# Shaping a minibinder against rubrerythrin

The target is rubrerythrin from Anaeromonas, and the sequence used here may be just one domain of the protein.

Target sequence: MGYTILDILDKLIQVEINIKNVYLEVAKITKFRRVNIVARILSKDKERHIEYYKEIREENSFELEEDIPFDIYDKISFLVNQFKTRIRIENFNTLDELLDYALEYEEMNKALLIDMQGRLLRKKEDNNTVAYKVLLEIIRERQKHISNIQNFIKPKNK

The site is mostly helical. It takes in a stretch of the target from R33 to R48, together with L99 and the region from H145 to K156. Hydrophobic side chains such as I37, I41 and F152 lie among charged ones such as R40, K44 and D45.

The binder is a 65-residue minibinder that initially meets this site mainly through its helices 2 and 3.

Starting design: MLRDLREIAREFSRRSEGLDDDEFVDLVDEFLDEIPSEYYFDFAFIVDNGGDIDDEALREYLRRR

Computed backbone of the complex, before any changes:
């Protein structure tokens, strides 16, 4: 059997699980209270994101079962795997270091999603598909996360 | 909404008084289990201000949100 958008969602879920576990381990190993607390909040937010992706997967299972050409899926899989190698546990000495790491992760994830969308949705009429709308919604949600983190990093002090 | 966040901030400030670090973290986890997820980063802002955030600081935060 071929690969579908649902298989891509499963890969995105696994990426979110990986980063959630990084934040949990950061909270466990840090000696800094602020890093501990914010890492816990970041982890809980990733848990929310995992549930969000699972809900999208469940609610759209019929509409997203269309096969993807294997060469496109293989390239997306490679890009996701390459992205996953950048997710690693670090010992953050300041809250700013943790938040810079989190922001970089979110920006790279967003860039990956946009790249995936471009590879999957090649025709103008594709803009009306559930797949297009799902991916666009996921990208918009990612942008909201970026904005939330940016607001936290750079309070109004300029 | 401002009223929702104000209530979260006041309740967190009241309950966080005098807690040691372990108790404080446990309280944060308890709040995260109870508040709507859309407020998680708003709550991070409240907690990072040590639970003594006032209405004016909260209004300023909400203006830029």
């Amino acid at each position: 059997m071929g690969y579908t958008i649902l298989d891509i969602l499963d890969k995105l879920i696994q990426v979110e699980i990986n980063i959630k576990n990084v934040y949990l381990e950061v909270a466990k190993i840090t000696k800094f209270r602020r890093v501990n607390i914010v890492a816990r909040i970041l982890s809980k937010d990733k848990e929310r994101h995992i549930e969000y992706y699972k809900e999208i997967r469940e609610e759209n299972s019929f509409e997203l079962e269309e096969d993807i050409p294997f060469d496109i899926y293989d390239k997306i899989s490679f890009l996701v795997n390459q992205f996953k190698t950048r997710i690693r546990i670090e010992n953050f000495n300041t809250l700013d270091e943790l938040l810079d790491y989190a922001l970089e992760y979110e920006e790279m994830n967003k860039a990956l999603l946009i790249d995936m969308q471009g590879r999957l949705l090649r025709k103008k009429e594709d803009n009306n598909t559930v797949a297009y709308k799902v991916l666009l919604e996921i990208i918009r949600e990612r942008q909201k996360h970026i904005s939330n983190i940016q607001n936290f990093i750079k309070p109004k002090n300029k | 909404m401002l009223r929702d966040l104000r209530e979260i901030a006041r309740e967190f400030s009241r309950r966080s008084e005098g807690l040691d670090d372990d108790e404080f973290v446990d309280l944060v986890d308890e709040f995260l289990d109870e508040i709507p997820s859309e407020y998680y980063f708003d709550f991070a802002f409240i907690v990072d201000n040590g639970g003594d955030i006032d209405d004016e600081a909260l209004r300023e935060y909400l203006r830029r949100r």

All structures and binding outcomes described here come from computation, not from measurement. Each design makes substitutions in the incumbent, the best binder so far, and is compared with it. Substitutions always refer to the binder.

## Helices 4 and 2 of the binder

What does R64→H do near the binder's C-terminus?

Predicted binding is about the same, so the starting design remains the incumbent. In helix 4, R64 rests against the target's P155, whereas the shorter histidine has no lasting contact with the target. The touch on P155 appears to contribute little.

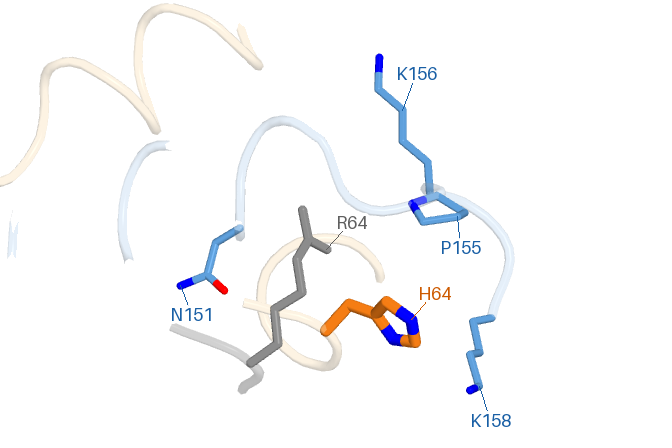
Binder substitution R64→H near target N151, P155, K156 and K158, with the old side chain in gray, the new one in orange and target residues in blue. Throughout, dashed lines are the polar contacts of just the one model drawn; some don't hold up in repeat predictions, and the text doesn't count them.

How does L32→E/E60→D fare?

It underperforms badly in silico and is dropped. L32, in helix 2, lies against the target's I41 and K44, while E60, in helix 4, has no regular partner on the target. The variant cannot be placed reliably at all. Putting a carboxylate against the hydrophobic I41 is the likelier cause, even with a lysine nearby, but the two substitutions are not tested separately.

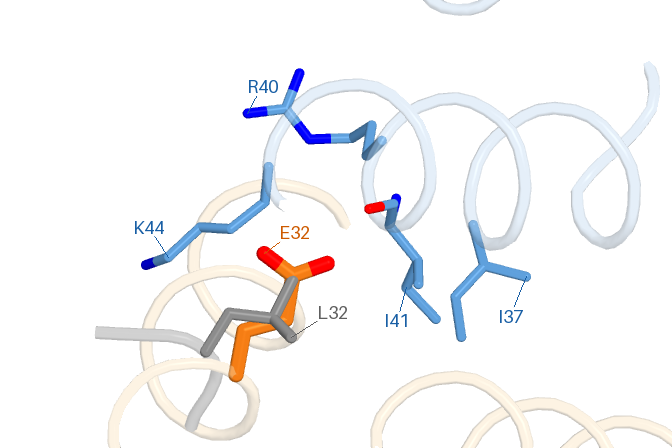
Binder substitution L32→E beside target I37, R40, I41 and K44.

What happens with F24→Q in helix 2?

This design is less likely to bind, by the model, and is set aside. The phenylalanine ring covers the target's R33 and I37, and with glutamine there the binding arrangement becomes uncertain. A flexible polar amide is probably a poor stand-in for a broad ring that can lie against both an isoleucine and the carbon chain of an arginine.

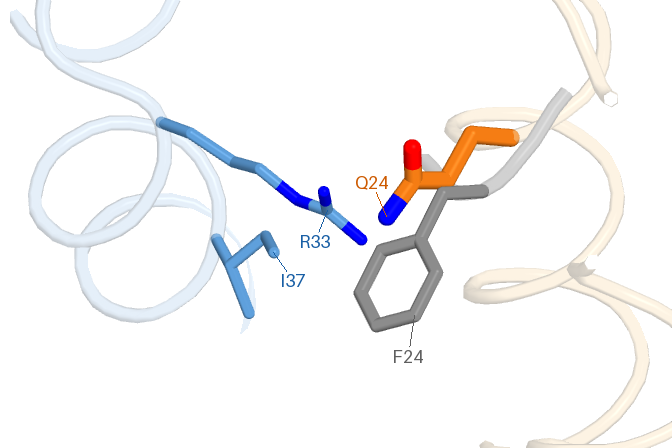
Binder substitution F24→Q, laid onto the earlier design's pose, with target R33 and I37.

## Helix 3 and the surface around target D45

What comes of V25→N/F41→T?

The result is a predicted loss, and the incumbent stays. In helix 2, N25 preserves the valine's contact with target R40 and adds a hydrogen bond to target N36. In helix 3, F41 reaches the target's L42, D45, H145 and I149, but the small threonine meets only F152. Binder Y40 also loses target D45, while binder F12, S16 and L19 pick up contacts around target I37 and R33. The loss of the large hydrophobic ring may outweigh these additions, though the blame cannot be assigned to one substitution.

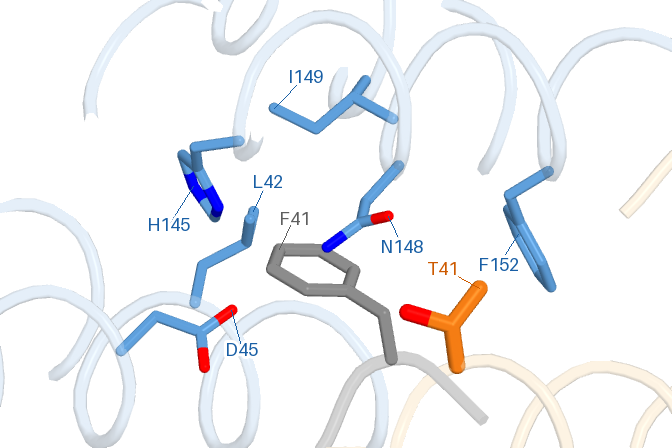
Binder substitution F41→T with target L42, D45, H145, N148, I149 and F152.

And F41→N/R64→I?

The pair is predicted to diminish binding sharply and is not kept. F41 had been seated among the target's L42, D45, H145 and I149, and R64 against its P155, but the variant has no dependable placement. Since histidine was tolerated at position 64, suspicion falls on the small polar asparagine at position 41. This design alone cannot settle the matter.

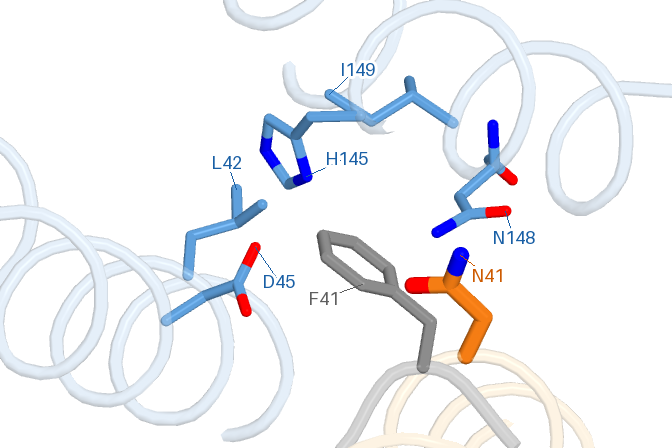
Binder substitution F41→N with target L42, D45, H145, N148 and I149.

How does the binder respond to Y40→H in helix 3?

It outperforms the starting design in silico and becomes the incumbent, so H40 is carried forward. The tyrosine lay against the target's K44 and D45. The smaller histidine sits against target I41, and the whole binder shifts. Binder F12 now reaches target I37, and binder S16 and L19 make backbone hydrogen bonds with target R33. In exchange, binder V25 leaves target R40, and binder F41 leaves target L42 and H145 and now lies against I41 and F152.

The smaller ring may let the binder settle more favorably. The new contacts of F12, S16 and L19 are not enough by themselves, however, since they also appeared with V25→N/F41→T.

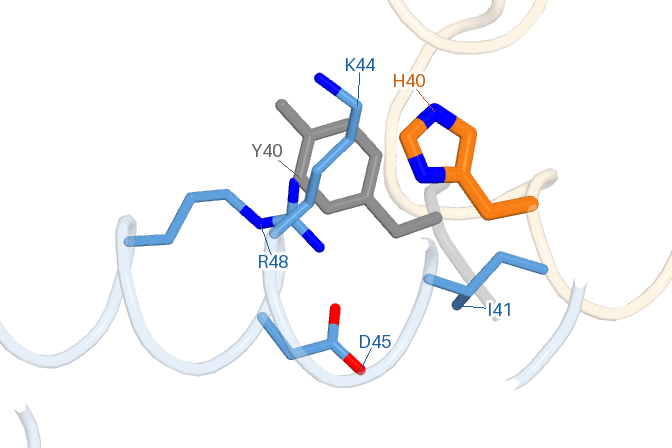
Binder substitution Y40→H with target I41, K44, D45 and R48.

## Around target I37 and I41

What is the effect of F24→V?

It brings a large predicted loss and is discarded. In the shifted arrangement, the F24 ring spans the target's R33, N36 and I37, while valine holds on to R33 alone. Valine is nonpolar, so hydrophobic character does not seem sufficient here. The side chain probably needs reach and breadth as well.

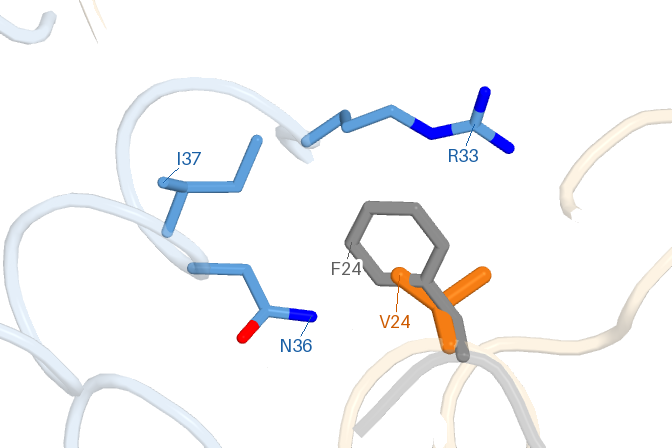
Binder substitution F24→V with target R33, N36 and I37.

Where does L32→W/A44→W lead?

By the model, this design is far less likely to bind, and neither tryptophan is retained. In the incumbent, L32 of helix 2 fits against the target's R40, I41 and K44, and A44 of helix 3 against its F152. With both enlarged, no convincing complex emerges. Bulky indole rings may crowd a closely fitted interface, although either one could be responsible.

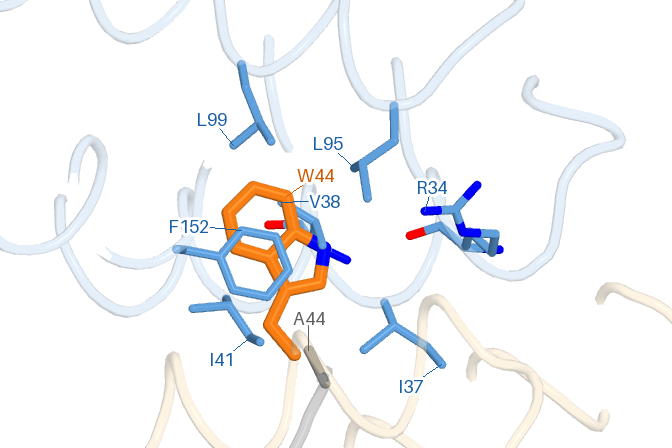
Binder substitution A44→W, laid onto the earlier design's pose, with target R34, I37, V38, I41, L95, L99 and F152.

What about F12→L in helix 1?

Predicted binding falls steeply, so F12 stays. The phenylalanine presses against target I37, which leucine only grazes. The ring apparently helps cover this hydrophobic residue. It might also support the binder's own fold, which would help account for so large an effect from a modest change in contact.

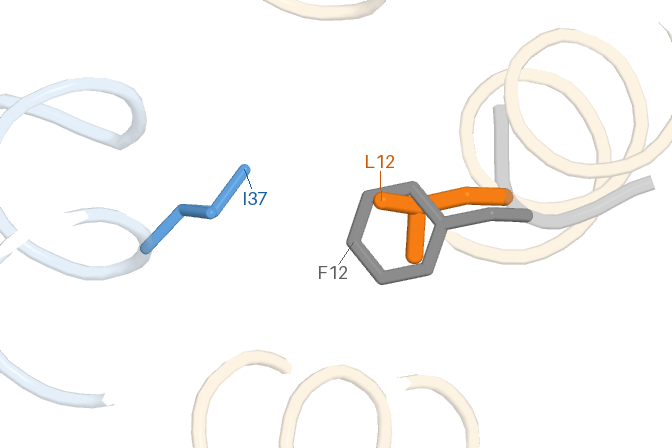
Binder substitution F12→L beside target I37.

## Around target F152

How does F41→M compare with the incumbent?

The two are about level in silico, and the incumbent is retained. Methionine meets the target's I41 and F152 just as phenylalanine does, although binder A44 loses its contact with F152. A long, flexible, nonpolar side chain seems able to do the ring's job, so position 41 need not be aromatic.

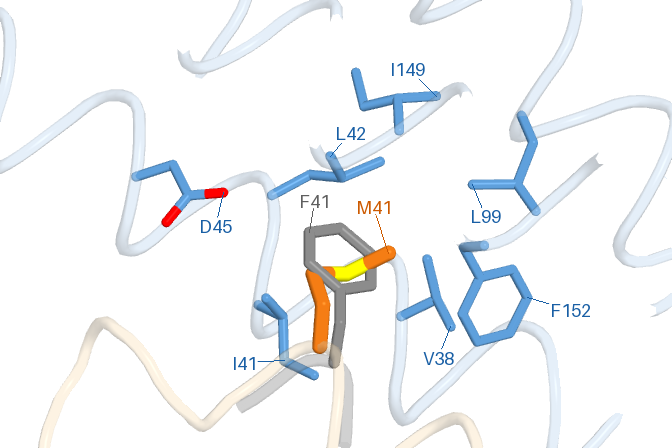
Binder substitution F41→M with target V38, I41, L42, D45, L99, I149 and F152.

What does R64→W change?

It leaves predicted binding essentially unchanged and is not adopted. The arginine's contact with target P155 gives way to a glancing one between tryptophan and target N151, and binder F41 gains target I149. With histidine and tryptophan both tolerated, position 64 looks like a permissive spot at the rim.

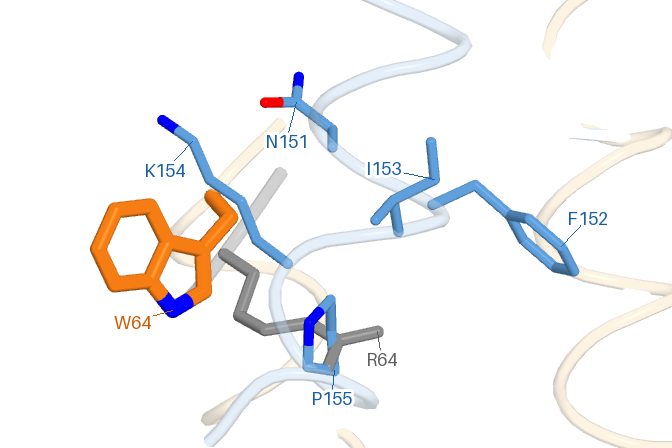
Binder substitution R64→W with target N151, F152, I153, K154 and P155.

What follows from A44→L on its own?

The design underperforms heavily in silico, and alanine stays. Where A44 touches only target F152, leucine meets I37, V38 and I41 too. Elsewhere, binder D21 forms a salt bridge with target R33, binder F41 reaches target L99, and binder S37 trades its packing against target R48 for a hydrogen bond.

These richer contacts do not explain the loss. One possibility, consistent with the design containing W44, is that a larger side chain wedges the surfaces out of their preferred fit. More contact need not mean better predicted binding.

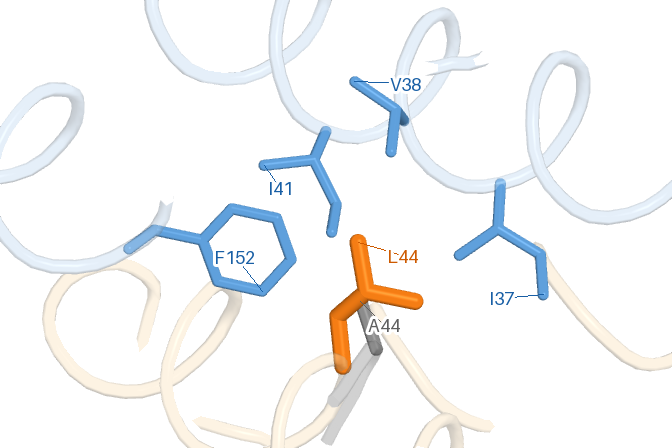
Binder substitution A44→L with target I37, V38, I41 and F152.

And the neighboring substitution, F45→M?

The model finds it about as likely to bind as the incumbent, which stands. Either side chain leans on target F152 from helix 3. Binder F41 gains target I149, and binder R64 loses target P155. Nonpolar contact with F152 appears to serve equally well from a ring or a flexible chain.

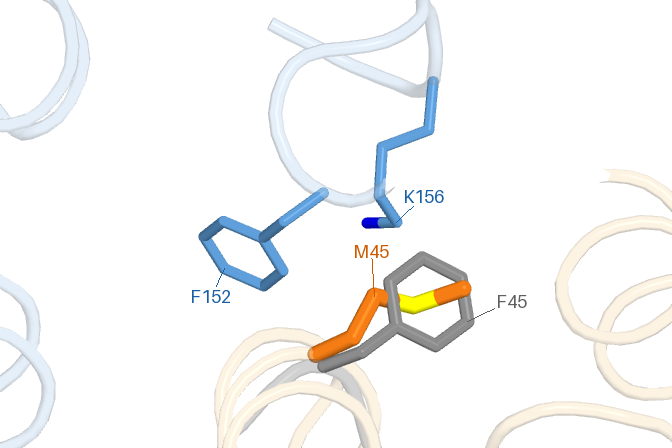
Binder substitution F45→M with target F152 and K156.

## Helices 2 and 3 across the site

How does F24→I turn out?

It is predicted to diminish binding and is not carried forward. Isoleucine only brushes the target's R33 and N36, and it misses I37, which the ring covered. Binder S16 gains a hydrogen bond to target R33, while binder L19 loses its backbone bond to that residue. Glutamine, valine and isoleucine all fall short at position 24, which suggests that the broad aromatic face is what suits this patch.

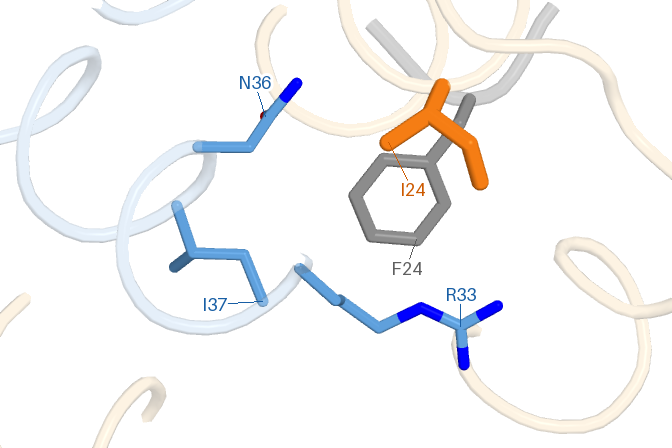
Binder substitution F24→I with target R33, N36 and I37.

What does F41→N do without a second substitution?

The predicted loss is large, and the incumbent is unchanged. Phenylalanine sits firmly against the target's I41 and F152, whereas asparagine makes only faint contact with them and with N148. This substitution is thus damaging by itself in the H40 background. Set beside the tolerated methionine, it suggests that position 41 needs size and a largely nonpolar surface.

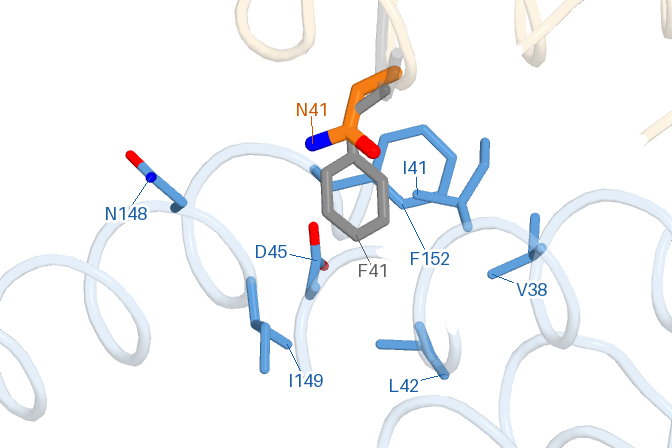
Binder substitution F41→N with target V38, I41, L42, D45, N148, I149 and F152.

What is the result of D48→V in helix 3?

There is no clear predicted gain or loss, so D48 remains. The aspartate lies against target R34 and forms a salt bridge with it. Valine gives up the charge pairing but still touches R34, makes a backbone hydrogen bond with it and reaches target L95. Binder R64 also gains hydrogen bonds to the backbone of target K154 and P155, while binder V28 loses target I37. The salt bridge seems replaceable, perhaps because the new contacts compensate.

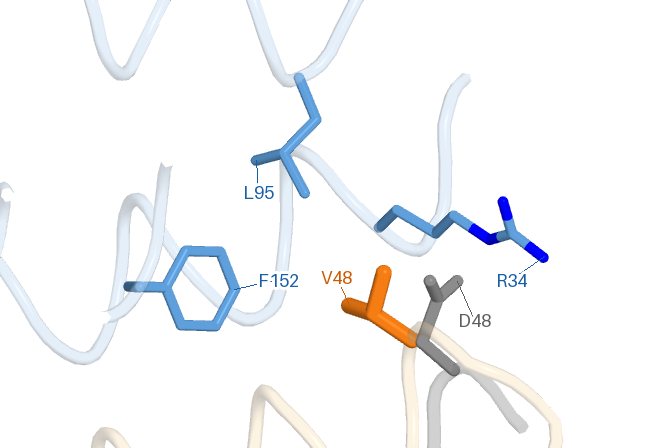
Binder substitution D48→V with target R34, L95 and F152.

How does S37→G/F41→W fare in helix 3?

The pair is predicted to boost binding, and both substitutions join H40 in a new incumbent. Tryptophan keeps the phenylalanine's contacts with target I41 and F152 and extends to V38, L42, L99, N148 and I149. It also forms a hydrogen bond with target D45, presumably through its ring NH. G37 only skims target R48, where serine had rested. Binder H40 gains target K44, and binder D48 loses its packing against target R34.

An indole suits a hydrophobic hollow with an aspartate at its edge, so W41 is the plausible source of the gain. Neither substitution is tested alone, though, and the glycine may share the credit.

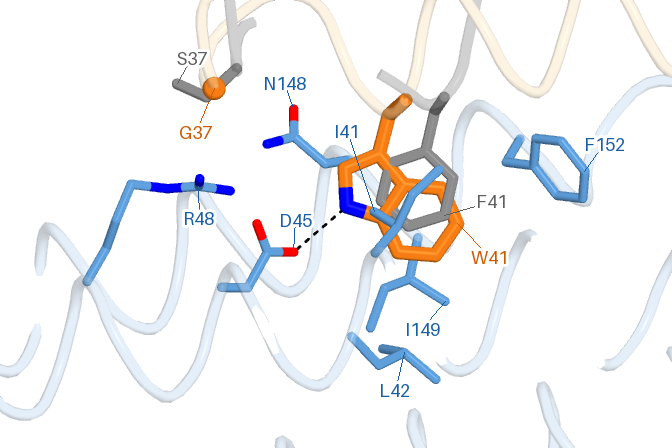
Binder substitution F41→W, made together with S37→G, with target I41, L42, D45, R48, N148, I149 and F152.

## Helices 1 and 2 at the periphery

What happens with L2→V near the N-terminus?

Predicted binding holds steady, and the substitution is not kept. Neither leucine nor valine at this helix 1 position has sustained contact with the target. A conservative swap away from the interface would be expected to matter little.

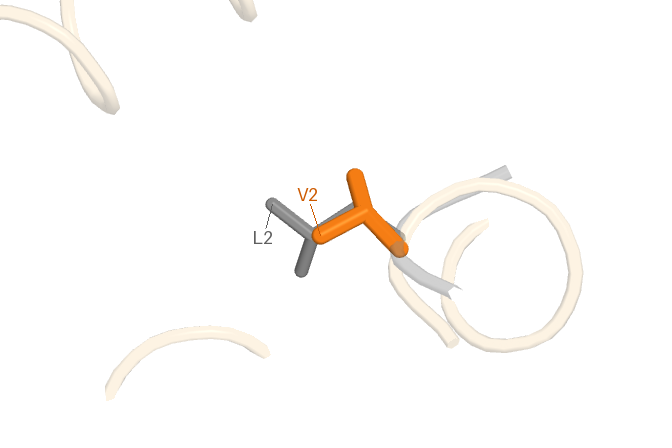
Binder substitution L2→V, with no target residue close enough to be drawn.

What comes of V25→G in helix 2?

The design is more likely to bind, by the model, and takes over as the incumbent. Valine only grazed target N36, and glycine is in similarly light contact with N36 and R40. Nearby, binder D29 now lies against target R40, and farther off, binder D48 gains a salt bridge with target K156. Removing the side chain may give R40 room to settle against helix 2. That is only an inference: glycine usually destabilizes helices, and its own contacts do not explain the gain.

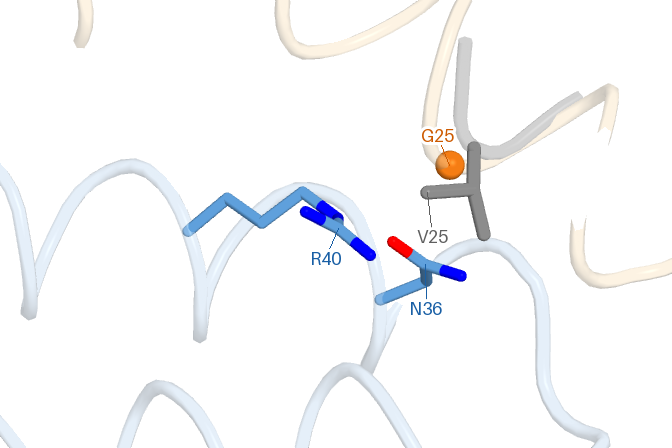
Binder substitution V25→G with target N36 and R40.

## The assembled interface

The best design overall carries V25→G/S37→G/Y40→H/F41→W. It far outperforms the starting design in silico, and its interface is predicted with confidence.

Final design: MLRDLREIAREFSRRSEGLDDDEFGDLVDEFLDEIPGEYHWDFAFIVDNGGDIDDEALREYLRRR

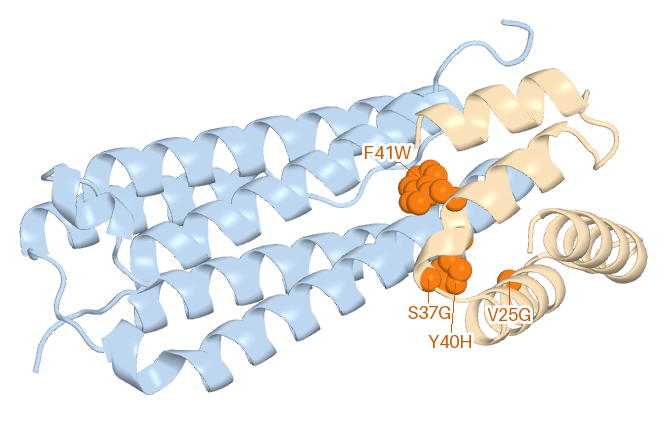
The whole final complex, with the target in pale blue, the binder in pale orange and the side chains that differ from the start as orange spheres.

What does this target want from a binder?

Above all, the predictions favor well-fitted cover for the target's hydrophobic residues. Binder position 41 calls for a large, mostly nonpolar side chain. Phenylalanine and methionine are comparable, and the best design has tryptophan, which fills the hollow around target I41, L42, I149 and F152 and bonds to D45. Phenylalanines at binder positions 12 and 24 cover target I37, and every replacement tried for them is a predicted loss. Leucine at binder position 32 lies against target I41, though its replacements are tested only in pairs.

Around these anchors, the predictions favor compact residues in the binder: alanine at 44, histidine over tyrosine at 40, and glycine at 25. Glycine at 37 is supported only alongside W41.

Polar contacts complete the modelled interface. Binder D29 pairs with target R40, D33 with target K44, and D48 with target R34 and K156, while binder S16 and L19 make backbone hydrogen bonds with target R33. Of these positions only 48 is varied, and it accepts valine. Binder positions 2, 45 and 64 also tolerate the single substitutions tried.

The predictions argue against small polar residues at binder position 41, against giving up the rings at 12 and 24, and against added bulk at 44, even when that bulk appears to touch more of the target.